The target is a bacterial transposase IS116/IS110/IS902 C-terminal domain-containing protein.

Target sequence: MDLVNQKKDIIKQMVELSKERVDFQVLVSFPGIRENTAVRITGELGDIRRFKNPKQINAYAGIDIQRHQSGKLQYQDRINKRGNRRLRKILYFMVMSMISLRTKTNNTIVDYYDQLKKQPQSMPHKVAVIACVNKFLKVAFQLIQHDVLYHYESAKAS

Starting minibinder: QKLIKFESPEAYEIFSSMIRDLVRGLDDNDFISNDEDVELFQEFLEEFGVDISKDELKDFIREKR

Backbone model:
């Protein structure tokens, strides 16, 4: 038995243990978030309700949008090696999967990405993805605080 | 040539999109920089039905840079 199969078994067990949790249920309710990814997010983030606001979650993940060079937007981890690099990558991949599935799902995170890409001031792709991560964290934080699942029409109205 | 199996058109779309993102690596940040990153990426792709080994994924990333 190798380590890859052991990790897969552990993830399956964590999914089974997580199914009744509100944070897990809210995460899986988003288009493009599946059970393993939801377990990885909750595993790295812990109880999201311990944070005072979404900006604290952004800081924990080390996600900043700052301009440091002429005319370019740059992403920098202000919490250097102490930021949660794994969570940051999980969230980036997650948003990328949402964008990849735009033709098959209704998702306000993807609507936001598309809005940021509109001409004439089209935002660079990676900057737009990170902005979508920030939007996702804000939406998820609010939904989990209120024990509410994601619904496209409700999200579109807010 | 390596044979990557996709469980669905959805899996192919996700793989193609993410590889294209890496190929367009126009910024200086190395988002996939070590084996842990590759393993995480591989695990993510497998959840969506992309059957690719860690070594195959490393080769794709290196070759496309």
């Amino acid at each position: 038995m190798d380590l890859v199969n052991q990790k897969k078994d552990i993830i399956k067990q964590m999914v089974e243990l997580s199914k009744e949790r509100v944070d897990f249920q809210v995460l899986v309710s988003f288009p493009g978030i599946r059970e393993n990814t939801a377990v990885r997010i909750t595993g790295e983030l812990g109880d999201i309700r311990r944070f005072k606001n979404p900006k604290q979650i952004n800081a924990y993940a080390g996600i900043d949008i700052q301009r440091h060079q002429s005319g370019k937007l740059q992403y920098q981890d202000r919490i250097n090696k102490r930021g949660n690099r794994r969570l940051r990558k999980i969230l980036y991949f997650m948003v990328m999967s949402m964008i990849s599935l735009r033709t098959k799902t209704n998702n306000t995170i993807v609507d936001y990405y598309d809005q940021l890409k509109k001409q004439p001031q089209s935002m660079p792709h990676k900057v737009a993805v990170i902005a979508c991560v920030n939007k996702f964290l804000k939406v998820a934080f609010q939904l989990i605080q209120h024990d509410v699942l994601y619904h496209y029409e409700s999200a579109k109205a807010s | 040539q390596k044979l990557i199996k996709f469980e669905s058109p959805e899996a192919y779309e996700i793989f193609s999109s993410m590889i294209r993102d890496l190929v367009r690596g126009l910024d200086d940040n190395d988002f996939i920089s070590n084996d842990e990153d590759v393993e995480l990426f591989q695990e993510f792709l497998e959840e969506f039905g992309v059957d690719i080994s860690k070594d195959e994924l490393k080769d794709f990333i290196r070759e496309k840079r």

Every structure and binding effect here is a computed prediction, unmeasured and possibly mistaken.

## Trial 1: Glu43

We begin by changing the binder's glutamate 43 to arginine, and predicted affinity decreases. From the second helix, Glu43 forms salt bridges with the target's Lys7 and Arg40, whereas arginine only grazes Arg40. The likely problem is a positive charge facing a positive patch, and we keep glutamate.

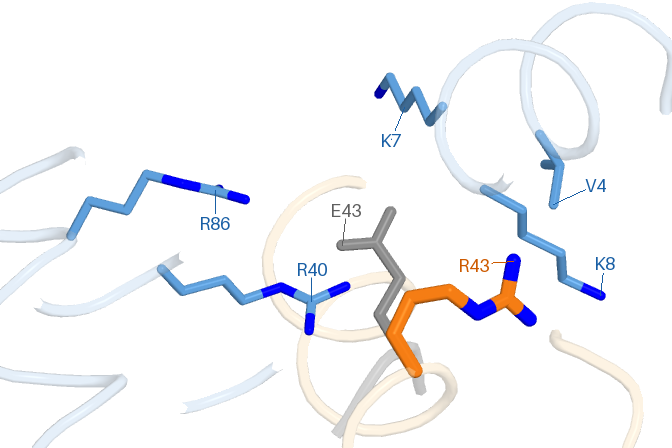
Glutamate 43 to arginine near the target's Lys7 and Arg40, with the old side chain gray, the new one orange and target residues blue. These views use one predicted model apiece and draw its polar contacts as dashes; the discussion ignores those that don't recur across predictions.

## Trial 2: Ser33

Changing serine 33 to phenylalanine is favored by the calculation. This loop serine has no lasting contact with the target, but the new ring rests against the target's Phe93, plausibly covering more of its hydrophobic surface. Nearby, the binder's Ile32 gains a backbone hydrogen bond to the target's Lys89, though the first helix gives up some contacts. This becomes the best design so far.

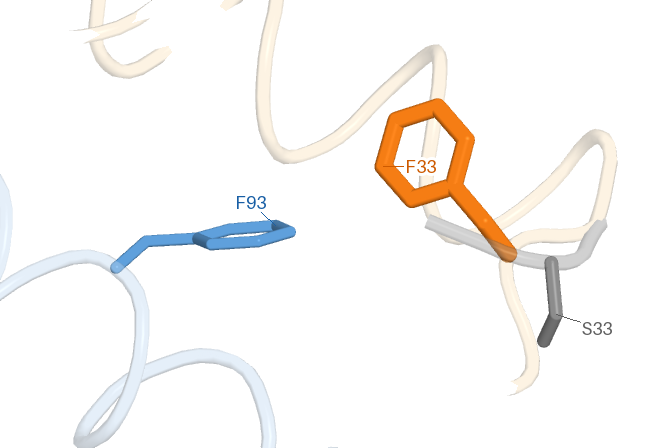
Serine 33 to phenylalanine beside the target's Phe93, with the old binder overlaid on the new pose.

## Trial 3: Met18

With Phe33 in place, we take methionine 18 to glutamine, and predicted affinity decreases sharply. Met18, in the first helix, lies against the target's Met96 and Ser97. Glutamine trades that packing for a hydrogen bond to the backbone of the target's Phe93, apparently poor compensation for placing a polar amide in a largely greasy site. Methionine stays.

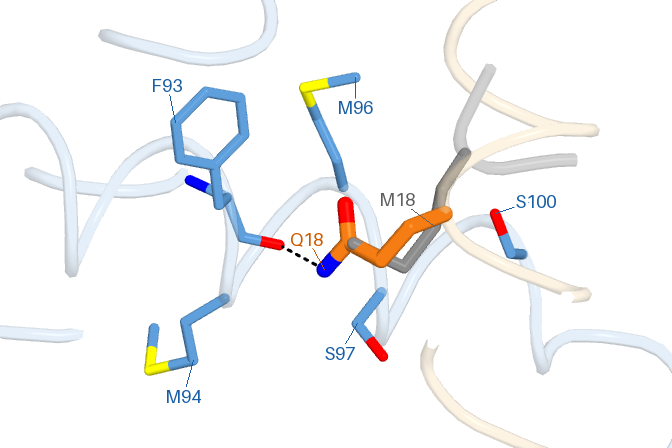
Methionine 18 to glutamine among the target's Phe93, Met96 and Ser97.

## Trial 4: Ser17

Next door, serine 17 to alanine is strongly disfavored by the calculation. Both side chains touch the target's Ser100, and contacts elsewhere are both gained and lost. The hydroxyl may matter, but the contacts do not explain so large an effect. We retain serine.

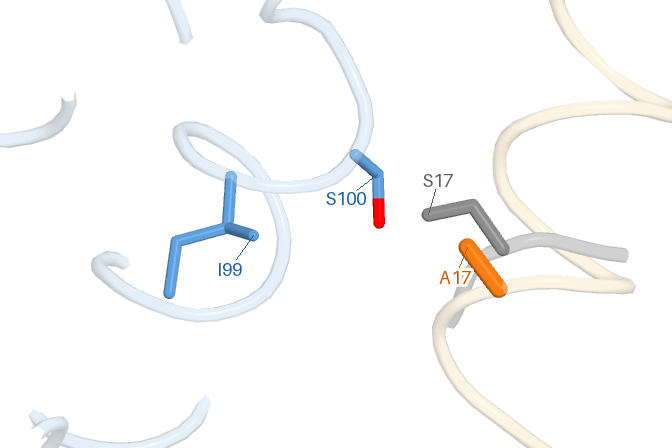
Serine 17 to alanine near the target's Ile99 and Ser100.

## Trial 5: Asp30

With aspartate 30 to asparagine, predicted affinity decreases. The loop aspartate only brushes the target's Lys126, and asparagine makes no lasting contact. The binder's Asp28 also loses touch with that lysine. Negative charge may help hold this loop near the target, although the evidence is thin. Aspartate remains.

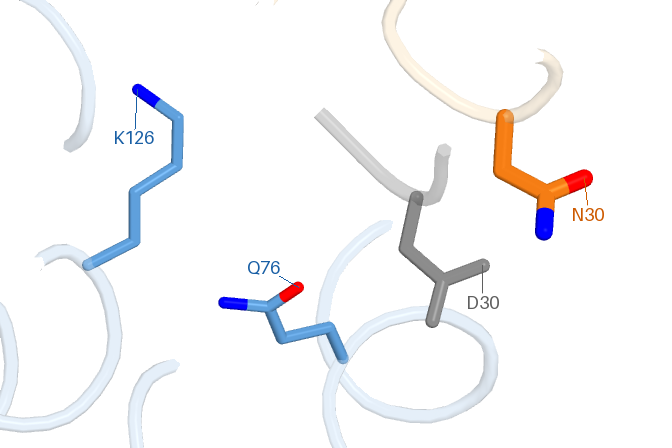
Aspartate 30 to asparagine near the target's Gln76 and Lys126.

## Trial 6: Glu47

Now glutamate 47 to isoleucine: the calculation strongly disfavors it. Glu47, late in the second helix, hydrogen bonds to the target's backbone at Glu35, Asn36 and Thr37 and to the Thr37 side chain. It also forms a salt bridge with the target's Arg40. The variant cannot be placed reliably on the target, probably because a hydrocarbon side chain supplies none of these bonds. We discard it.

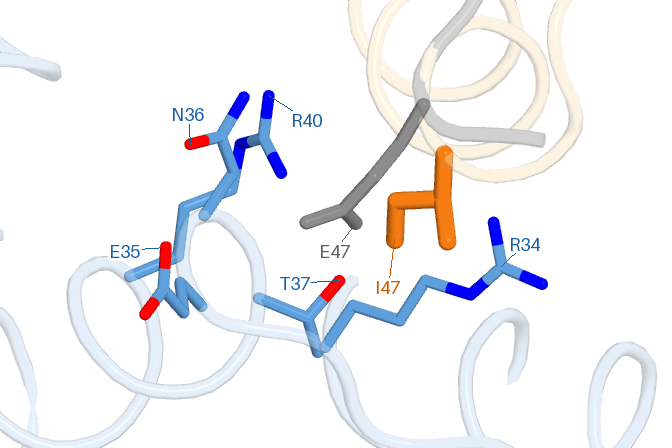
Glutamate 47 to isoleucine by the target's Arg34 through Thr37 and Arg40, with the variant overlaid on the earlier pose.

## Trial 7: Met18

When we change methionine 18 to isoleucine, predicted affinity decreases, though less than with glutamine. Isoleucine keeps contact with the target's Met96 and reaches Phe93, but loses Ser97. Hydrophobic character seems to be only part of the requirement, and methionine's long, flexible chain may fit better than a branched one. Met18 stays.

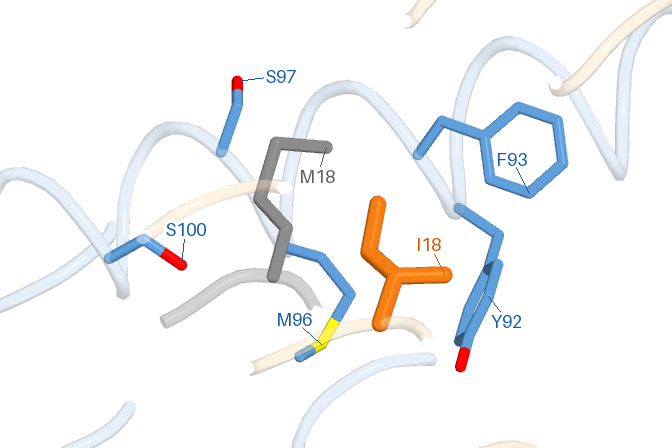
Methionine 18 to isoleucine near the target's Phe93, Met96 and Ser97.

## Trial 8: Phe48

The calculation disfavors phenylalanine 48 to glutamate. The ring sits against the target's Gly32, Arg34 and Ser97. Glutamate gains a salt bridge with Arg34 but leaves the other residues, and the binder's Glu47 loses its bond to the backbone of the target's Thr37. An exposed charge pair seems worth less than the ring's broad contact, so we keep phenylalanine.

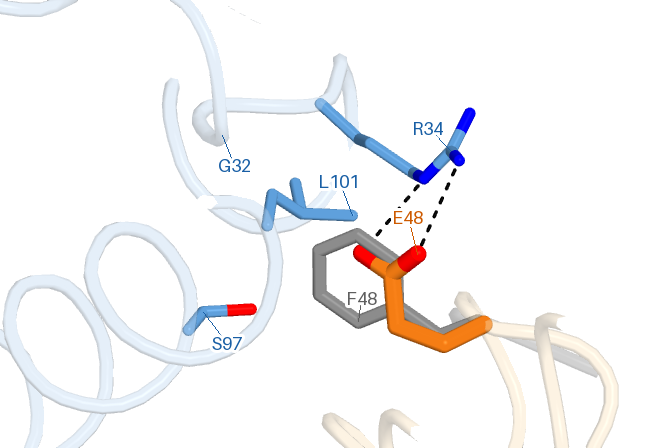
Phenylalanine 48 to glutamate among the target's Gly32, Arg34, Ser97 and Leu101.

## Trial 9: Asp21

For aspartate 21 to glutamine, predicted affinity increases. Asp21, in the first helix, contacts only the target's His125. Glutamine still touches His125, but also nestles against the target's Met96 and Ile99 and hydrogen bonds to Ser100 and the Met96 backbone. The binder's Ser17 regains a hydrogen bond to Ser100 too. A longer, neutral side chain appears to suit this partly hydrophobic spot, and we carry it forward in the best design so far.

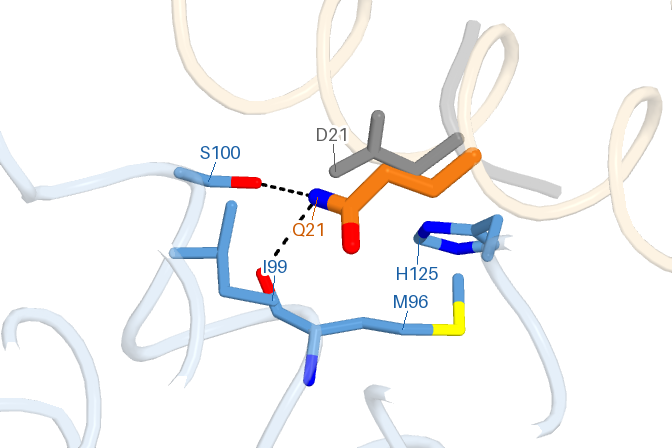
Aspartate 21 to glutamine with the target's Met96, Ile99, Ser100 and His125.

## Trial 10: Glu13

Changing glutamate 13 to glutamine leaves predicted affinity essentially unchanged. Glu13 makes only glancing contact with the target's Lys104, and glutamine finds no regular partner. This charge seems to contribute little, and the replacement is not adopted.

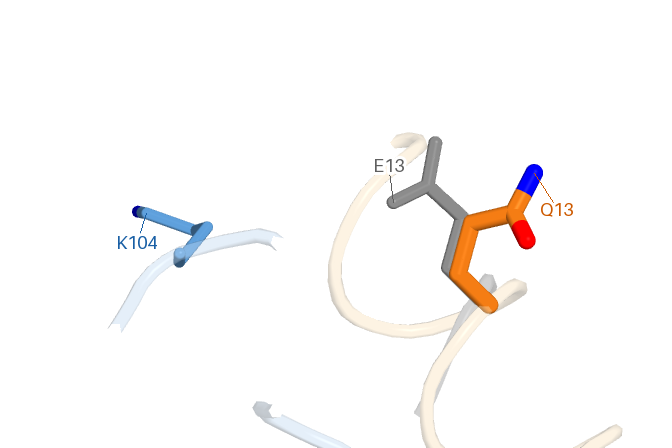
Glutamate 13 to glutamine near the target's Lys104.

## Trial 11: Phe44

The calculation is indifferent to phenylalanine 44 to glutamine. From the second helix, the ring contacts the target's Thr37, Ile90, Phe93 and Met94. Glutamine stays against Phe93 and hydrogen bonds to the target's Thr37 and Ser97. Those bonds may offset the lost packing, since this pocket offers polar partners as well as greasy ones. We stay with phenylalanine.

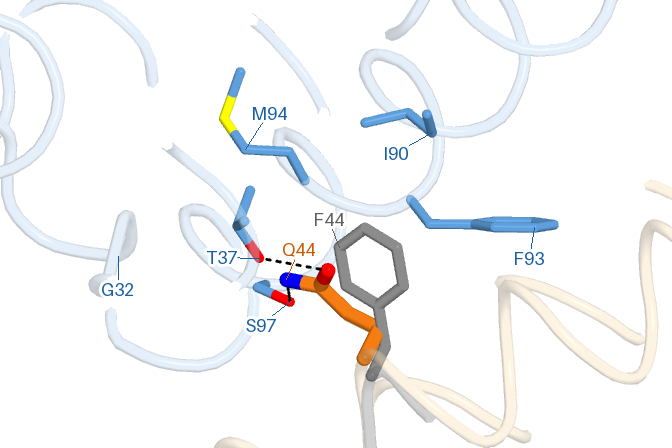
Phenylalanine 44 to glutamine among the target's Thr37, Ile90, Phe93, Met94 and Ser97.

## Trial 12: Arg24

With arginine 24 to lysine, predicted affinity holds about steady. Both long, positive side chains lean on the target's His125, so arginine's particular head group appears unnecessary. The best design so far stands.

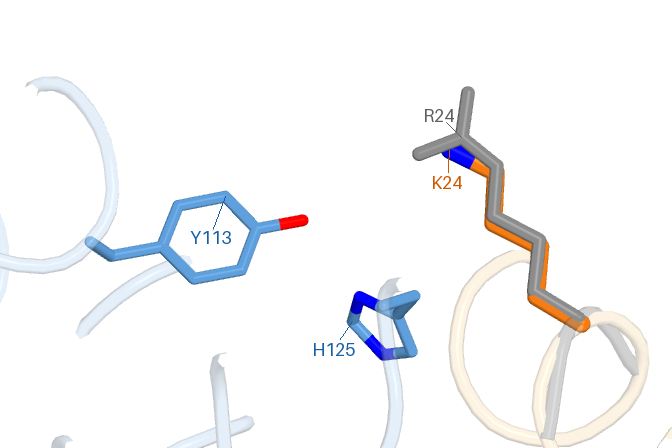
Arginine 24 to lysine near the target's Tyr113 and His125.

## Trial 13: Gly25

Glycine 25 to methionine is favored by the calculation. Lacking a side chain, this first-helix residue hardly reaches the target's Tyr92 and His125. Methionine settles against both and against Lys126, probably filling vacant space, and it is also generally a better helix former. The binder's Phe31 gains contact with the target's Lys89, and its Asp37 forms a salt bridge with that lysine. Met25 joins the best design so far.

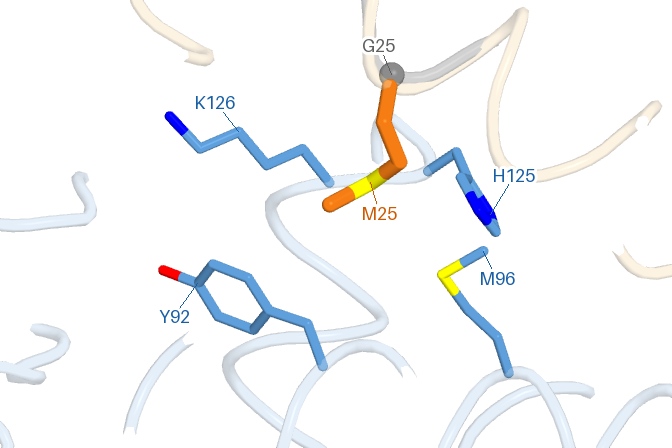
Glycine 25 to methionine with the target's Tyr92, His125 and Lys126.

## Trial 14: Glu46

Taking glutamate 46 to serine makes little difference to predicted affinity. A salt bridge with the target's Lys8 disappears, and serine makes no lasting contact in its place. Perhaps water competes well for this charge pair, making it cheap to lose. We leave glutamate in place.

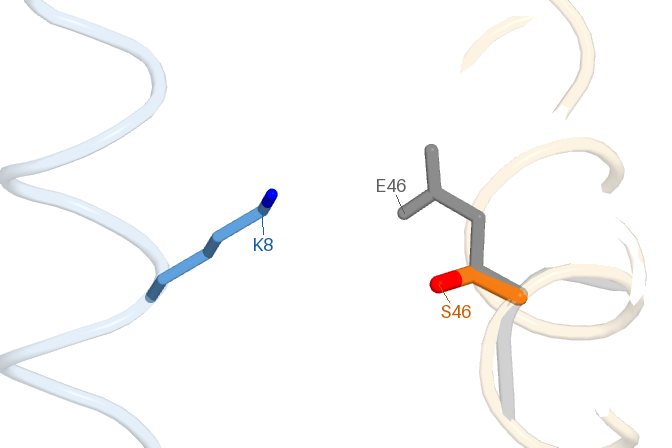
Glutamate 46 to serine near the target's Lys8.

## Trial 15: Phe48

Phenylalanine 48 to tyrosine is neither favored nor disfavored by the calculation. Tyrosine preserves the ring's contacts with the target's Arg34, Ser97 and Leu101, and hydrogen bonds to the backbone of Gly32, which phenylalanine simply touches. Taken with the glutamate result, this suggests that the ring matters and the hydroxyl is optional. Phenylalanine remains.

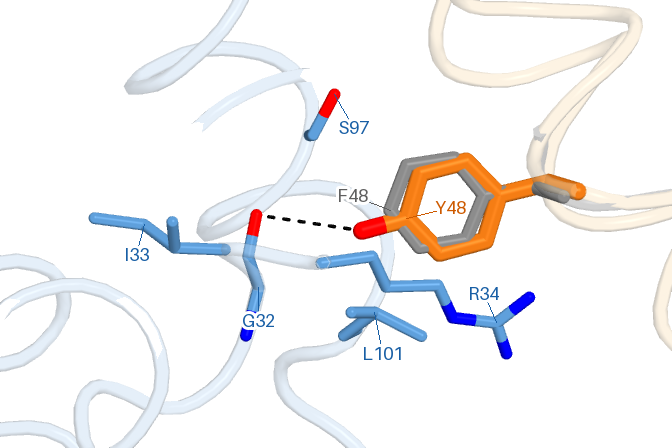
Phenylalanine 48 to tyrosine among the target's Gly32, Arg34, Ser97 and Leu101.

## Trial 16: Phe41

On changing phenylalanine 41 to tryptophan, predicted affinity decreases. Phe41, in the second helix, touches the target's Phe93, and the larger ring reaches Met96 as well. Meanwhile, the binder's Met18 loses its contacts with the target's Met96 and Ser97. Tryptophan may be crowding out a valuable neighbor, and we drop it.

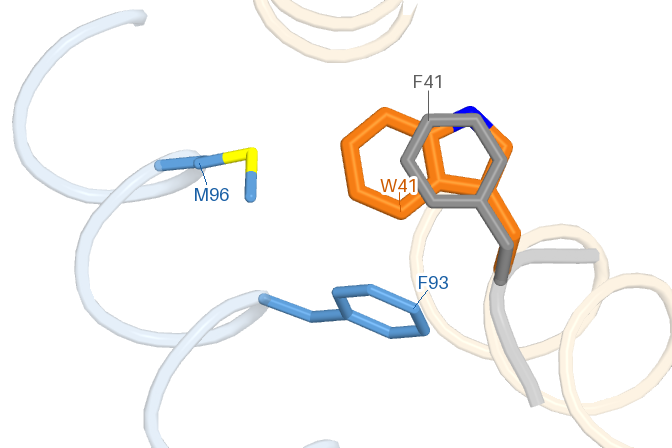
Phenylalanine 41 to tryptophan beside the target's Phe93 and Met96.

## Trial 17: Arg24

Arginine 24 to tyrosine leaves predicted affinity about where it is. Tyrosine maintains contact with the target's His125 and removes a positive charge close to the target's Lys117. That repulsion is presumably mild, since arginine, lysine and tyrosine all fare similarly. We keep arginine.

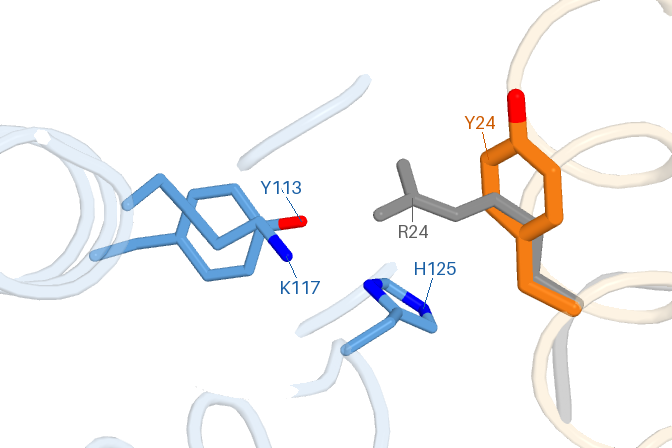
Arginine 24 to tyrosine near the target's Tyr113, Lys117 and His125.

## Trial 18: Glu47

With glutamate 47 to phenylalanine, predicted affinity decreases steeply. As with isoleucine, no dependable bound arrangement emerges. The ring cannot reproduce glutamate's hydrogen bonds to the target's Asn36 and Thr37, or its salt bridge with Arg40. Both results point to a need for the carboxylate, which we retain.

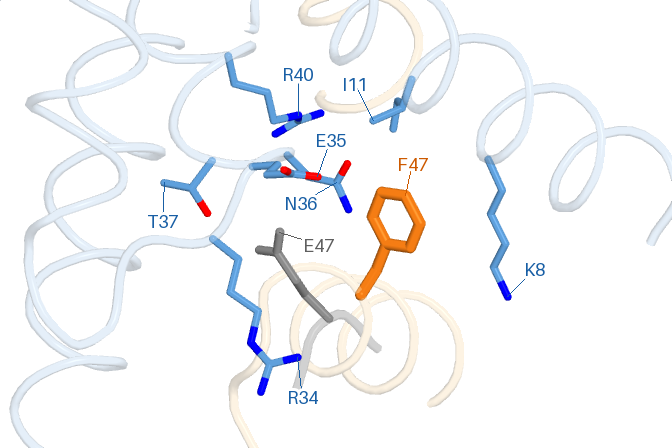
Glutamate 47 to phenylalanine by the target's Arg34 through Thr37 and Arg40.

## Trial 19: Glu10

The calculation strongly disfavors glutamate 10 to arginine. Glu10, in the first helix, only skims the target's Lys104, yet the variant's position on the target becomes uncertain. Repulsion from the target's Lys104 and Arg34 is a possibility, but so faint a contact does not account for the size of the loss. Glutamate stays.

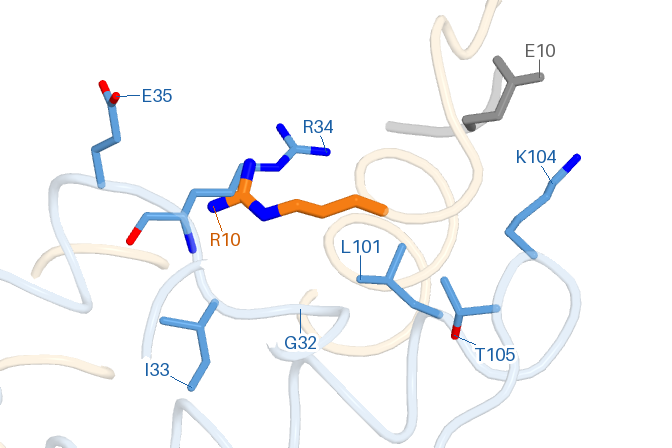
Glutamate 10 to arginine near the target's Arg34, Leu101 and Lys104, with the variant overlaid on the earlier pose.

## What the predictions favor

The overall best design combines serine 33 to phenylalanine, aspartate 21 to glutamine and glycine 25 to methionine. It is strongly favored over the start by the calculation, and its interface is modelled with confidence.

Final sequence: QKLIKFESPEAYEIFSSMIRQLVRMLDDNDFIFNDEDVELFQEFLEEFGVDISKDELKDFIREKR

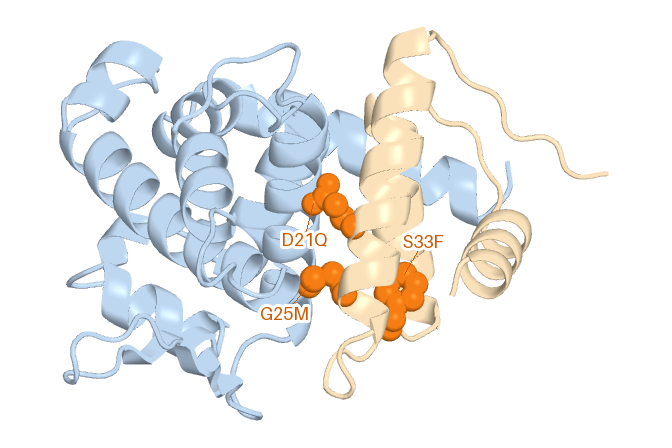
The final complex, with the target pale blue, the binder pale orange and side chains that differ from the start as orange spheres.

Against this target, the predictions favor well-fitted hydrophobic side chains around its Tyr92, Phe93 and Met96. On the binder, that means methionine at 18 and 25 and phenylalanine at 33 and 41. Position 48 suits phenylalanine or tyrosine, while 44 accepts either a ring or a hydrogen-bonding glutamine.

They also favor polar anchors: binder Glu47 against the target's Asn36, Thr37 and Arg40, and binder Gln21 and Ser17 beside the target's Ser100. Acidic residues are preferred at binder positions 10, 30 and 43, near the target's lysines and arginines, while 13, 24 and 46 tolerate the replacements tried.

The changes to avoid, on these predictions, are hydrophobic side chains at 47, positive charge at 10 or 43, glutamine or isoleucine at 18, alanine at 17, extra bulk at 41, and trading the ring at 48 for a salt bridge.